Variants of an antibody Fv against a cyanovirin-N domain-containing protein

The target was a cyanovirin-N domain-containing protein from Eurotiales.

Target sequence: MSFHQSSEDIHIRQEDGSTMLLARVRNNAGQLIQRKIRLDDHIGNTDGWFIWGGNNFTRTARNIALEHTQYGPKLCADLEMRDGGSRGRQGVMLSDKIGNEDGHLRFLGP

Starting Fv, with heavy (HC) and light (LC) chains each numbered sequentially: VH: QVQLQQSGGGSVKPGGSLKLSCSASGFNFYGPLMSWVRQTPEKRLEWVASMANEERIFYPDTVKGRFTISRDTVKNIVYLQMSSLRSEDTAMYYCVRDEVFEEYWGQGTTVTVSS VL: DVLLTQTPLSLPVSLGEQASISCRSSQSLVNRNGKSSLEWYLQKPGQSPKLLIYKTSDRASGVPDRFSGSGSGTDFTLKISRVEAEDLGIYYCFQVVHLPYTFGGGTKLEIK

Structure prediction before any mutation:
């Protein structure tokens, strides 16, 4: 199940060099619970692309933002390539691999 | 410590096929840029493949259509499937792992293509 | 394709001397951010190539500060301020700004 359809107040915040995803996530009892998940544990930058299953994308990213779309929250950034350049603004749909398990944000695997 | 162990080399005749393997230990195999670089007997270095993920794979024209890079992220193995091999493909083949701050090379695997 | 031309092809030196290796590119190696980018590798006898310099002048982890890279556009230089025996081998420049990625032909650093 896509977490954004059962969550409210979805946003990001940088903490200690990492990007956190924060949301009020609905559990099976219908309660909204404030949760967060460290995106840098599950998302990397490989040669200027977001890669699920990688790590630490924040370290080589600039202009990190969350865009709310009709298909869910999109993480956007400018990612440093191996040559130090950029591929332009990159995006990854967070609901592709972040889920809601009874009110807990879970990485679903790469 | 990250280590890349390569296997699968050998001698083949022109037109033959080989599949090279590069296994990694002690780390998560998701996320790095994986590449193959070969060194000819004349000591020239040539890039032959890179893979960021299954949708972002790159080859030079010299091997495009004959070589395929792929991976098994459960087993932490990167492969180079080589087909329609030619004598000019004779080289030491290196597997290369590039993470944002670190680059690692395997020990090399020799491929010899001769009649 | 980008052709990288290294000079000299062979560079005999005495230990403790400065060495300088040139790499000239057939195309500009300026990236989208307006910065030039070239890598340098050393391959010691019997070993895999090892990254020394990336993004023209940044030393890779563990690389001594006697190695320095410089240059812009199409002209690049690797300098070794005081050559040590462990520095001997073949040096390659490498560009990743344009596909296909290409190496220079190599410069062998050897004892005079």
């Amino acid at each position: 199940m896509s977490f954004h359809q059962s969550s409210e107040d979805i946003h990001i915040r940088q903490e200690d060099g990492s990007t956190m995803l924060l949301a009020r996530v609905r559990n099976n009892a219908g309660q909204l619970i404030q949760r967060k998940i460290r995106l840098d544990d599950h998302i990397g930058n490989t040669d200027g692309w977001f890669i699920w299953g990688g790590n630490n994308f924040t370290r080589t990213a600039r202009n990190i933002a969350l865009e709310h779309t009709q298909y869910g929250p999109k993480l956007c950034a400018d990612l440093e390539m191996r040559d130090g350049g950029s591929r332009g603004r990159q995006g990854v749909m967070l609901s592709d691999k972040i889920g809601n398990e009874d009110g807990h944000l879970r990485f679903l695997g790469p | 410590q990250v280590q890349l162990q390569q296997s699968g080399g050998g001698s083949v005749k022109p037109g033959g096929s080989l599949k090279l393997s590069c296994s990694a230990s002690g780390f998560n195999f998701y996320g790095p840029l994986m590449s193959w670089v070969r060194q000819t007997p004349e000591k020239r270095l040539e890039w032959v493949a890179s893979m960021a993920n299954e949708e972002r794979i790159f080859y030079p024209d010299t091997v495009k259509g004959r070589f395929t890079i792929s991976r098994d992220t459960v087993k932490n193995i990167v492969y180079l499937q080589m087909s329609s091999l030619r004598s000019e493909d004779t080289a030491m083949y290196y597997c290369v792992r590039d993470e944002v701050f670190e680059e690692y090379w395997g020990q090399g695997t020799t491929v010899t293509v001769s009649s | 394709d980008v052709l990288l031309t290294q000079t000299p092809l062979s560079l005999p030196v005495s230990l403790g001397e400065q060495a300088s290796i040139s790499c000239r590119s057939s195309q500009s190696l300026v990236n989208r951010n307006g910065k030039s980018s070239l890598e340098w590798y050393l391959q010691k006898p019997g070993q895999s190539p090892k990254l020394l310099i990336y993004k023209t002048s940044d030393r890779a982890s563990g690389v001594p500060d006697r190695f320095s890279g410089s240059g812009s556009g199409t002209d690049f230089t690797l300098k070794i301020s005081r050559v040590e025996a462990e520095d001997l081998g073949i040096y390659y420049c490498f560009q990743v700004v344009h596909l296909p990625y290409t190496f220079g032909g190599g410069t062998k650093l050897e004892i005079k």

All structures and binding outcomes were predicted computationally, and none was measured.

Trial 1. Changing S to Y at LC position 37, in CDR-L1, was predicted to destabilize the complex relative to the starting design. The serine had rested against target D83 and hydrogen-bonded to its backbone. The variant could not be placed reliably, but an aromatic ring may have been too large so close to this target loop. Serine was kept.

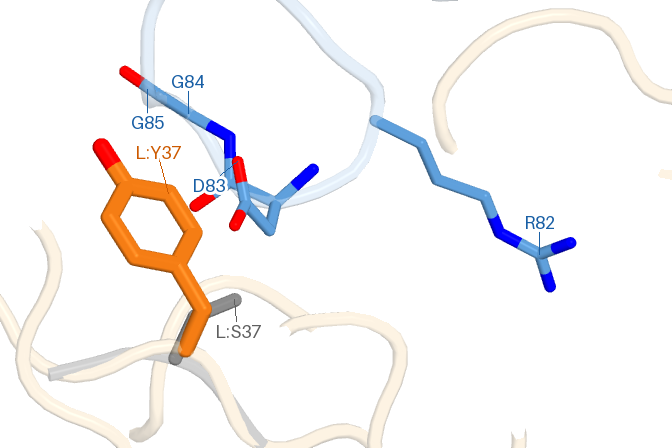
S (gray) to Y (orange) at LC position 37, overlaid on the earlier design's pose, with target R82, D83, G84 and G85 in blue. Dashes in these pictures mark polar contacts in a single prediction; only those that persist from model to model count as bonds in the text.

Trial 2. A change of V to Y at LC position 96, in CDR-L3, was expected to reduce affinity sharply and was dropped. Valine had packed against target R82 and D83. Tyrosine's contacts were uncertain, though its bulk could have disturbed the salt bridges from target R82 to HC D98, HC E103 and LC E39.

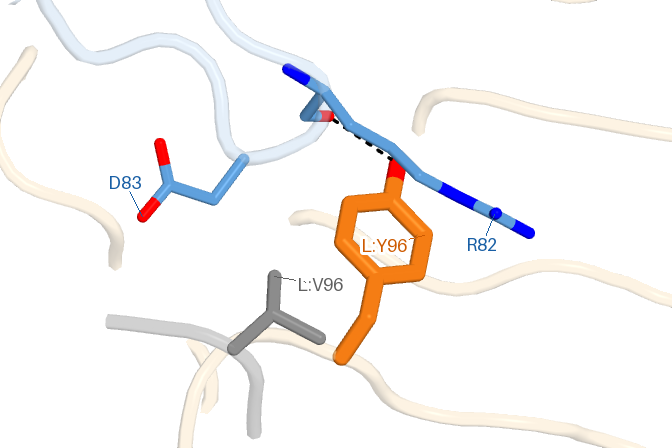
V to Y at LC position 96, with target R82 and D83.

Trial 3. Together, R to W at LC position 32 (CDR-L1) and V to I at LC position 96 were predicted to destabilize the complex. The arginine had only grazed target S86, whereas the valine had lain against target R82 and D83. With no dependable structure and neither change tested alone, the loss could not be assigned to either. Both were discarded.

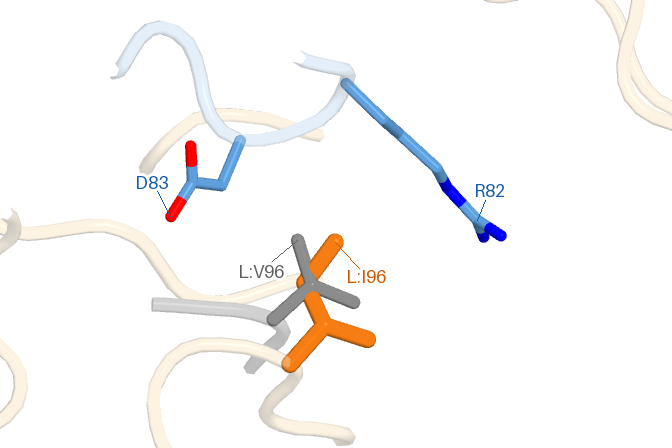
V to I at LC position 96, beside target R82 and D83.

Trial 4. Expected affinity was greatly reduced by V to R at LC position 97, in CDR-L3, so valine stayed. It had made only marginal contact with target D83, and the arginine's placement was unresolved. The contacts did not explain so large a loss, particularly for a positive charge introduced near an acidic residue.

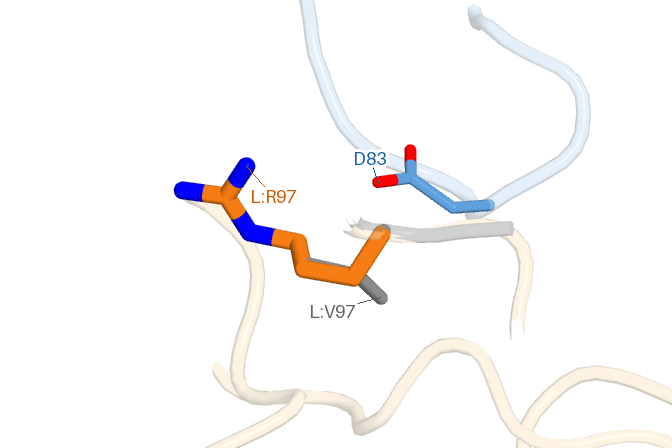
V to R at LC position 97, overlaid on the earlier design's pose, with target D83.

Trial 5. Combining P to L at HC position 32 (CDR-H1) with Y to M at LC position 101 (CDR-L3) was predicted to destabilize the complex severely. The proline had just brushed target T46, as had the tyrosine target D47, and no reliable binding geometry emerged for the variant. Either ring might have supported its own loop, but their effects were not separated. Neither change was retained.

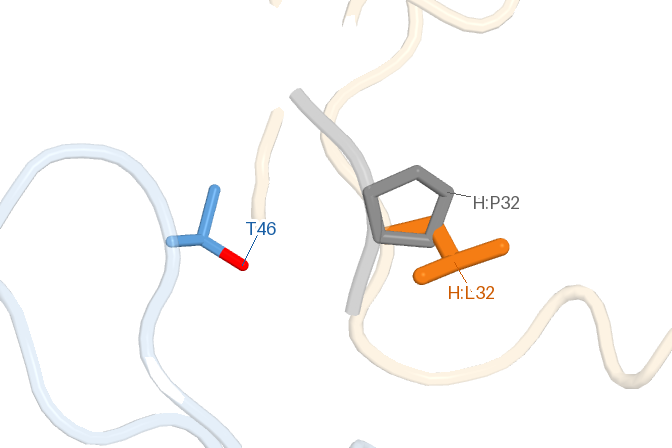
P to L at HC position 32, with target T46.

Trial 6. The change of S to R at LC position 37 was expected to reduce affinity and was set aside. Arginine could in principle pair with target D83, but its contacts could not be established. Taken with trial 1, this suggested that the site suited a small side chain able to hydrogen-bond to the target backbone at close range.

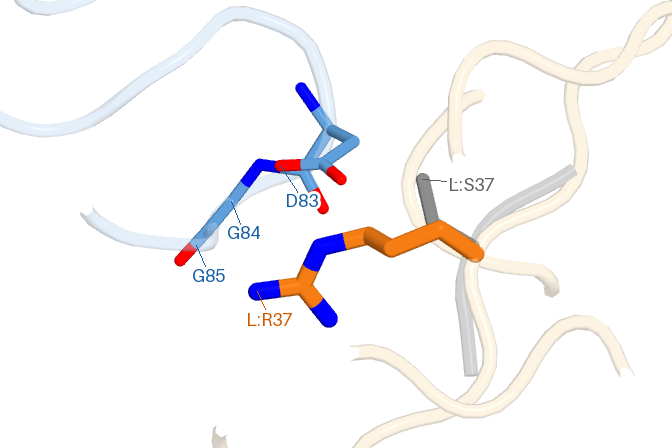
S to R at LC position 37, overlaid on the earlier design's pose, with target D83, G84 and G85.

Trial 7. In CDR-H2, N to F at HC position 53 was predicted to destabilize the complex and was not adopted. Asparagine had packed against I51, in a target strand. Although phenylalanine is a natural partner for isoleucine, the variant had no trustworthy pose, and the space may have been too tight for a ring.

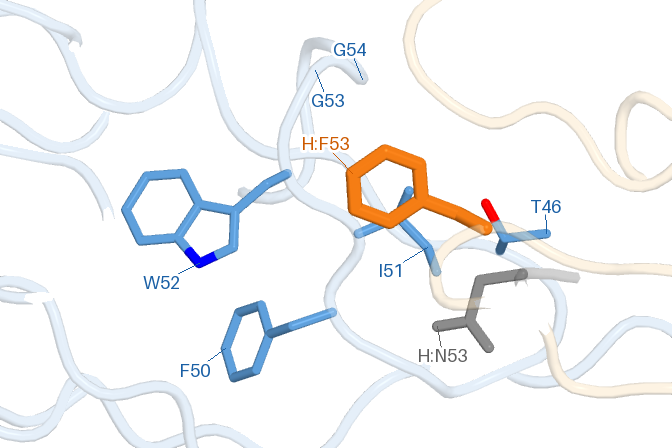
N to F at HC position 53, overlaid on the earlier design's pose, with target T46, F50, I51, W52, G53 and G54.

Trial 8. Changing N to T at LC position 31, in CDR-L1, was expected to reduce affinity substantially. Asparagine had hydrogen-bonded to the backbone of target D83 and lain against target G85. Threonine's contacts were unknown, but its shorter, branched side chain may have been unable to reproduce that bond despite being polar. Asparagine remained.

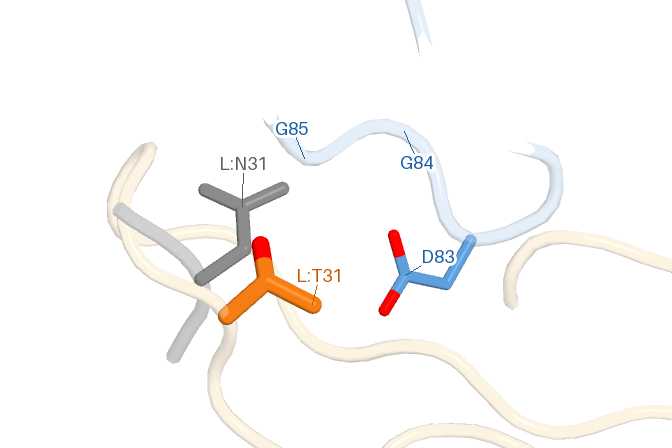
N to T at LC position 31, with target D83, G84 and G85.

Trial 9. A destabilized complex was predicted for L to Y at HC position 33, in CDR-H1, and leucine was kept. It had packed against target T46, a strand residue. The variant's geometry was uncertain, but a flat ring bearing a hydroxyl plausibly fitted there less well than a branched aliphatic group.

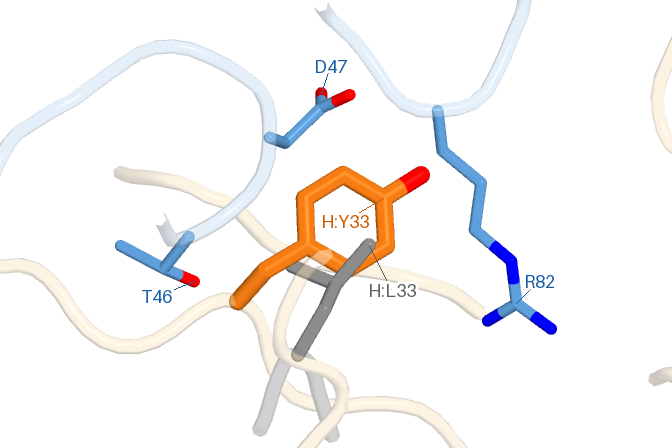
L to Y at HC position 33, with target T46, D47 and R82.

Trial 10. In CDR-L1, N to Y at LC position 33 was predicted to destabilize the complex markedly and was rejected. Asparagine had hydrogen-bonded to the backbone of target G84 and packed against target G85. Tyrosine could not be positioned with confidence. Because glycines offer little besides backbone, a compact amide was probably the better match.

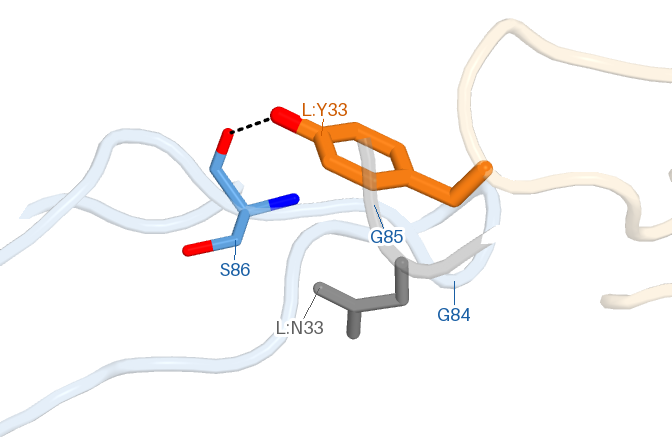
N to Y at LC position 33, with target G84, G85 and S86.

Trial 11. Reduced affinity was expected from G to Q at HC position 31, in CDR-H1. The glycine backbone had hydrogen-bonded to target T46. Adding a side chain may have crowded or reshaped the loop, although no reliable structure was available to show this. The starting sequence was still the best design so far.

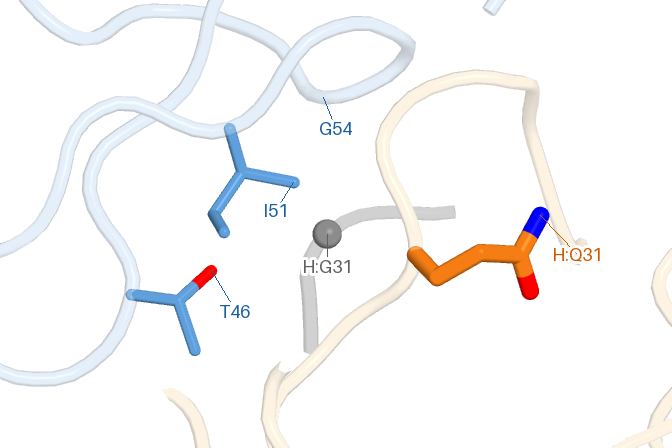
G to Q at HC position 31, overlaid on the earlier design's pose, with target T46, I51 and G54.

Trial 12. A change of V to L at HC position 100, in CDR-H3, was predicted to stabilize the complex. Both residues packed against T60, in a target helix, and elsewhere HC A52 gained contact with target T46. Leucine's extra carbon may have filled the space more fully while preserving its nonpolar character. This variant became the best design so far.

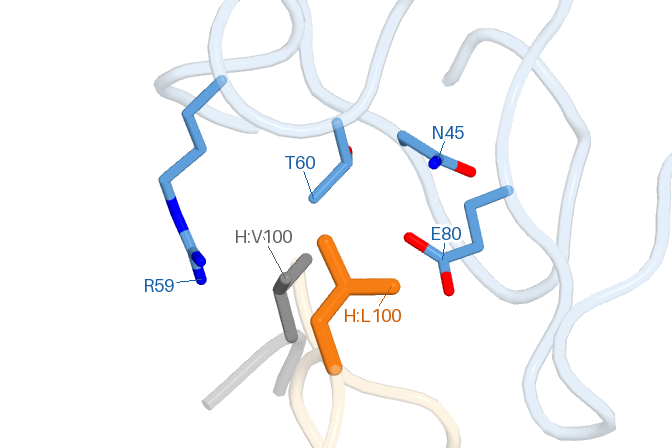
V to L at HC position 100, with target N45, R59, T60 and E80.

Trial 13. Relative to that design, L to H at HC position 33 was expected to reduce affinity greatly and was not carried forward. Leucine in this background touched target T46 and R82 only lightly, as did histidine, but the backbone hydrogen bond from HC G31 to target T46 disappeared. As with tyrosine in trial 9, a more polar ring may have altered how CDR-H1 sat against the strand.

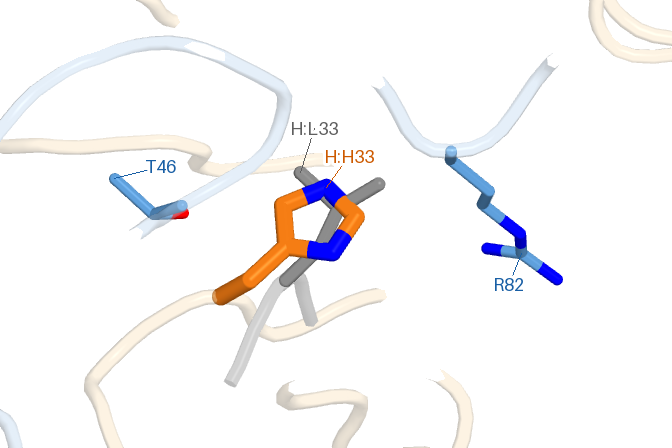
L to H at HC position 33, with target T46 and R82.

Trial 14. Changing N to L at LC position 31 was predicted to destabilize the complex strongly, so asparagine was again kept. The variant's pose was unresolved, but leucine's side chain, though similar in size, could not replace the hydrogen bond to the backbone of target D83. Together with trial 8, this implied a need for both polarity and suitable reach.

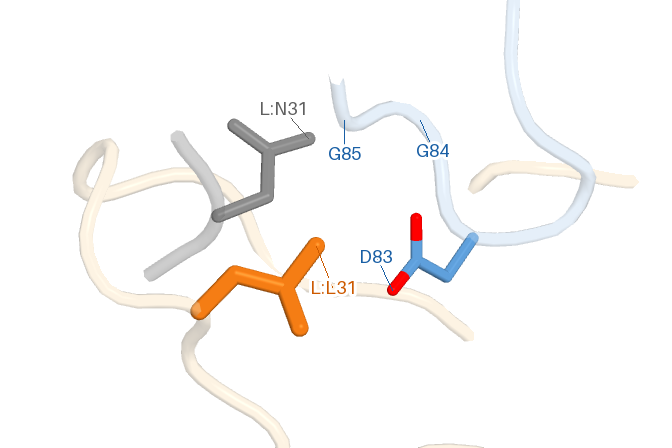
N to L at LC position 31, with target D83, G84 and G85.

Trial 15. In CDR-H1, P to G at HC position 32 was expected to enhance affinity. Proline had scarcely reached target T46, whereas glycine formed a backbone hydrogen bond to it, and HC G31 lost its own. The bond thus moved along by one residue, perhaps to a better geometry allowed by glycine's flexibility and free backbone NH. The change joined HC L100 in the best design so far.

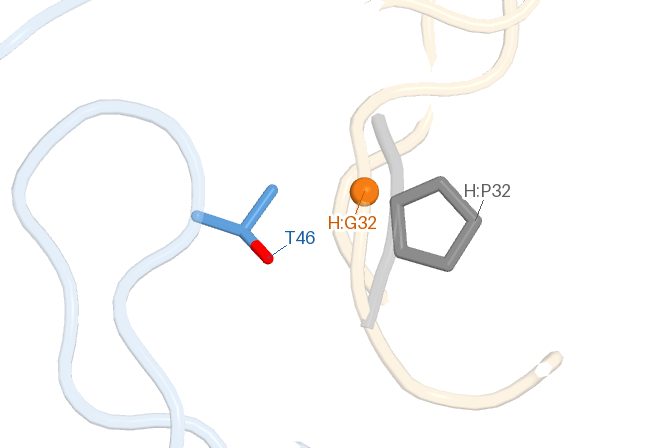
P to G at HC position 32, with target T46.

Trial 16. Together, N to D at HC position 53 and R to S at LC position 32 were predicted to stabilize the complex further, and both were kept. Aspartate, close to asparagine in size, preserved the packing against target I51. Serine hydrogen-bonded to the backbone of target S86, which arginine had only skimmed, and HC R56 gained a hydrogen bond to the backbone of target F50. These bonds offered a plausible explanation, but neither change could be credited alone.

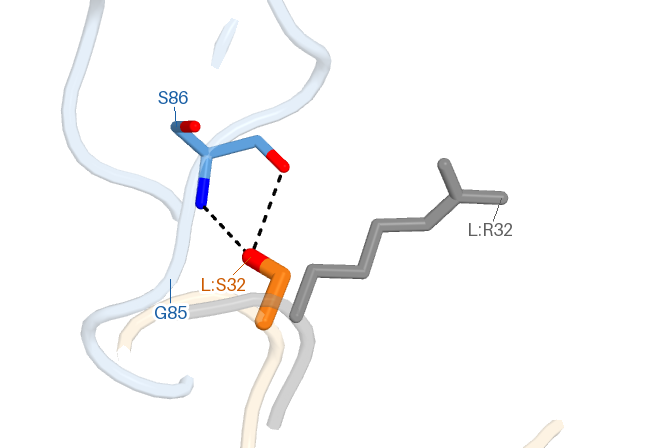
R to S at LC position 32, with target G85 and S86.

The design from trial 16 was the best overall. It carried HC G32, HC D53, HC L100 and LC S32, which together were expected to enhance affinity greatly over the start, and its interface was modelled with confidence.

Final sequence: VH: QVQLQQSGGGSVKPGGSLKLSCSASGFNFYGGLMSWVRQTPEKRLEWVASMADEERIFYPDTVKGRFTISRDTVKNIVYLQMSSLRSEDTAMYYCVRDELFEEYWGQGTTVTVSS VL: DVLLTQTPLSLPVSLGEQASISCRSSQSLVNSNGKSSLEWYLQKPGQSPKLLIYKTSDRASGVPDRFSGSGSGTDFTLKISRVEAEDLGIYYCFQVVHLPYTFGGGTKLEIK

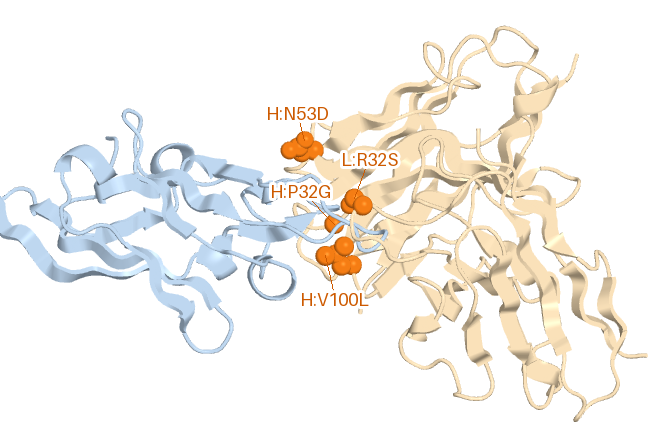
The whole final complex, with the target pale blue, the binder pale orange and side chains that differ from the start as orange spheres.

Overall, the predictions favored compact polar side chains along the target loop from D83 to S86: asparagine at LC positions 31 and 33 and serine at LC position 37, each bonded to backbone. Serine at LC position 32 did likewise, though it was tested only in a pair. Target R82 was held by acidic HC D98, HC E103 and LC E39, with a hydrogen bond from LC Y41 and packing from the small LC V96, while LC K55 paired with target E80. These charged binder residues and LC Y41 were never varied, so their importance was inferred from contacts alone.

On the heavy chain, the predictions favored glycine at positions 31 and 32 and leucine at position 33 beside target T46, a compact residue at position 53 against target I51, and leucine at position 100 against target T60. HC A52, R56 and F58 covered target W49, and HC N28 and Y30 met target G53, all without being varied. The predictions argued against aromatic replacements at HC positions 33 and 53 and LC positions 33, 37 and 96, against arginine at LC positions 37 and 97, and against giving up the amide at LC position 31.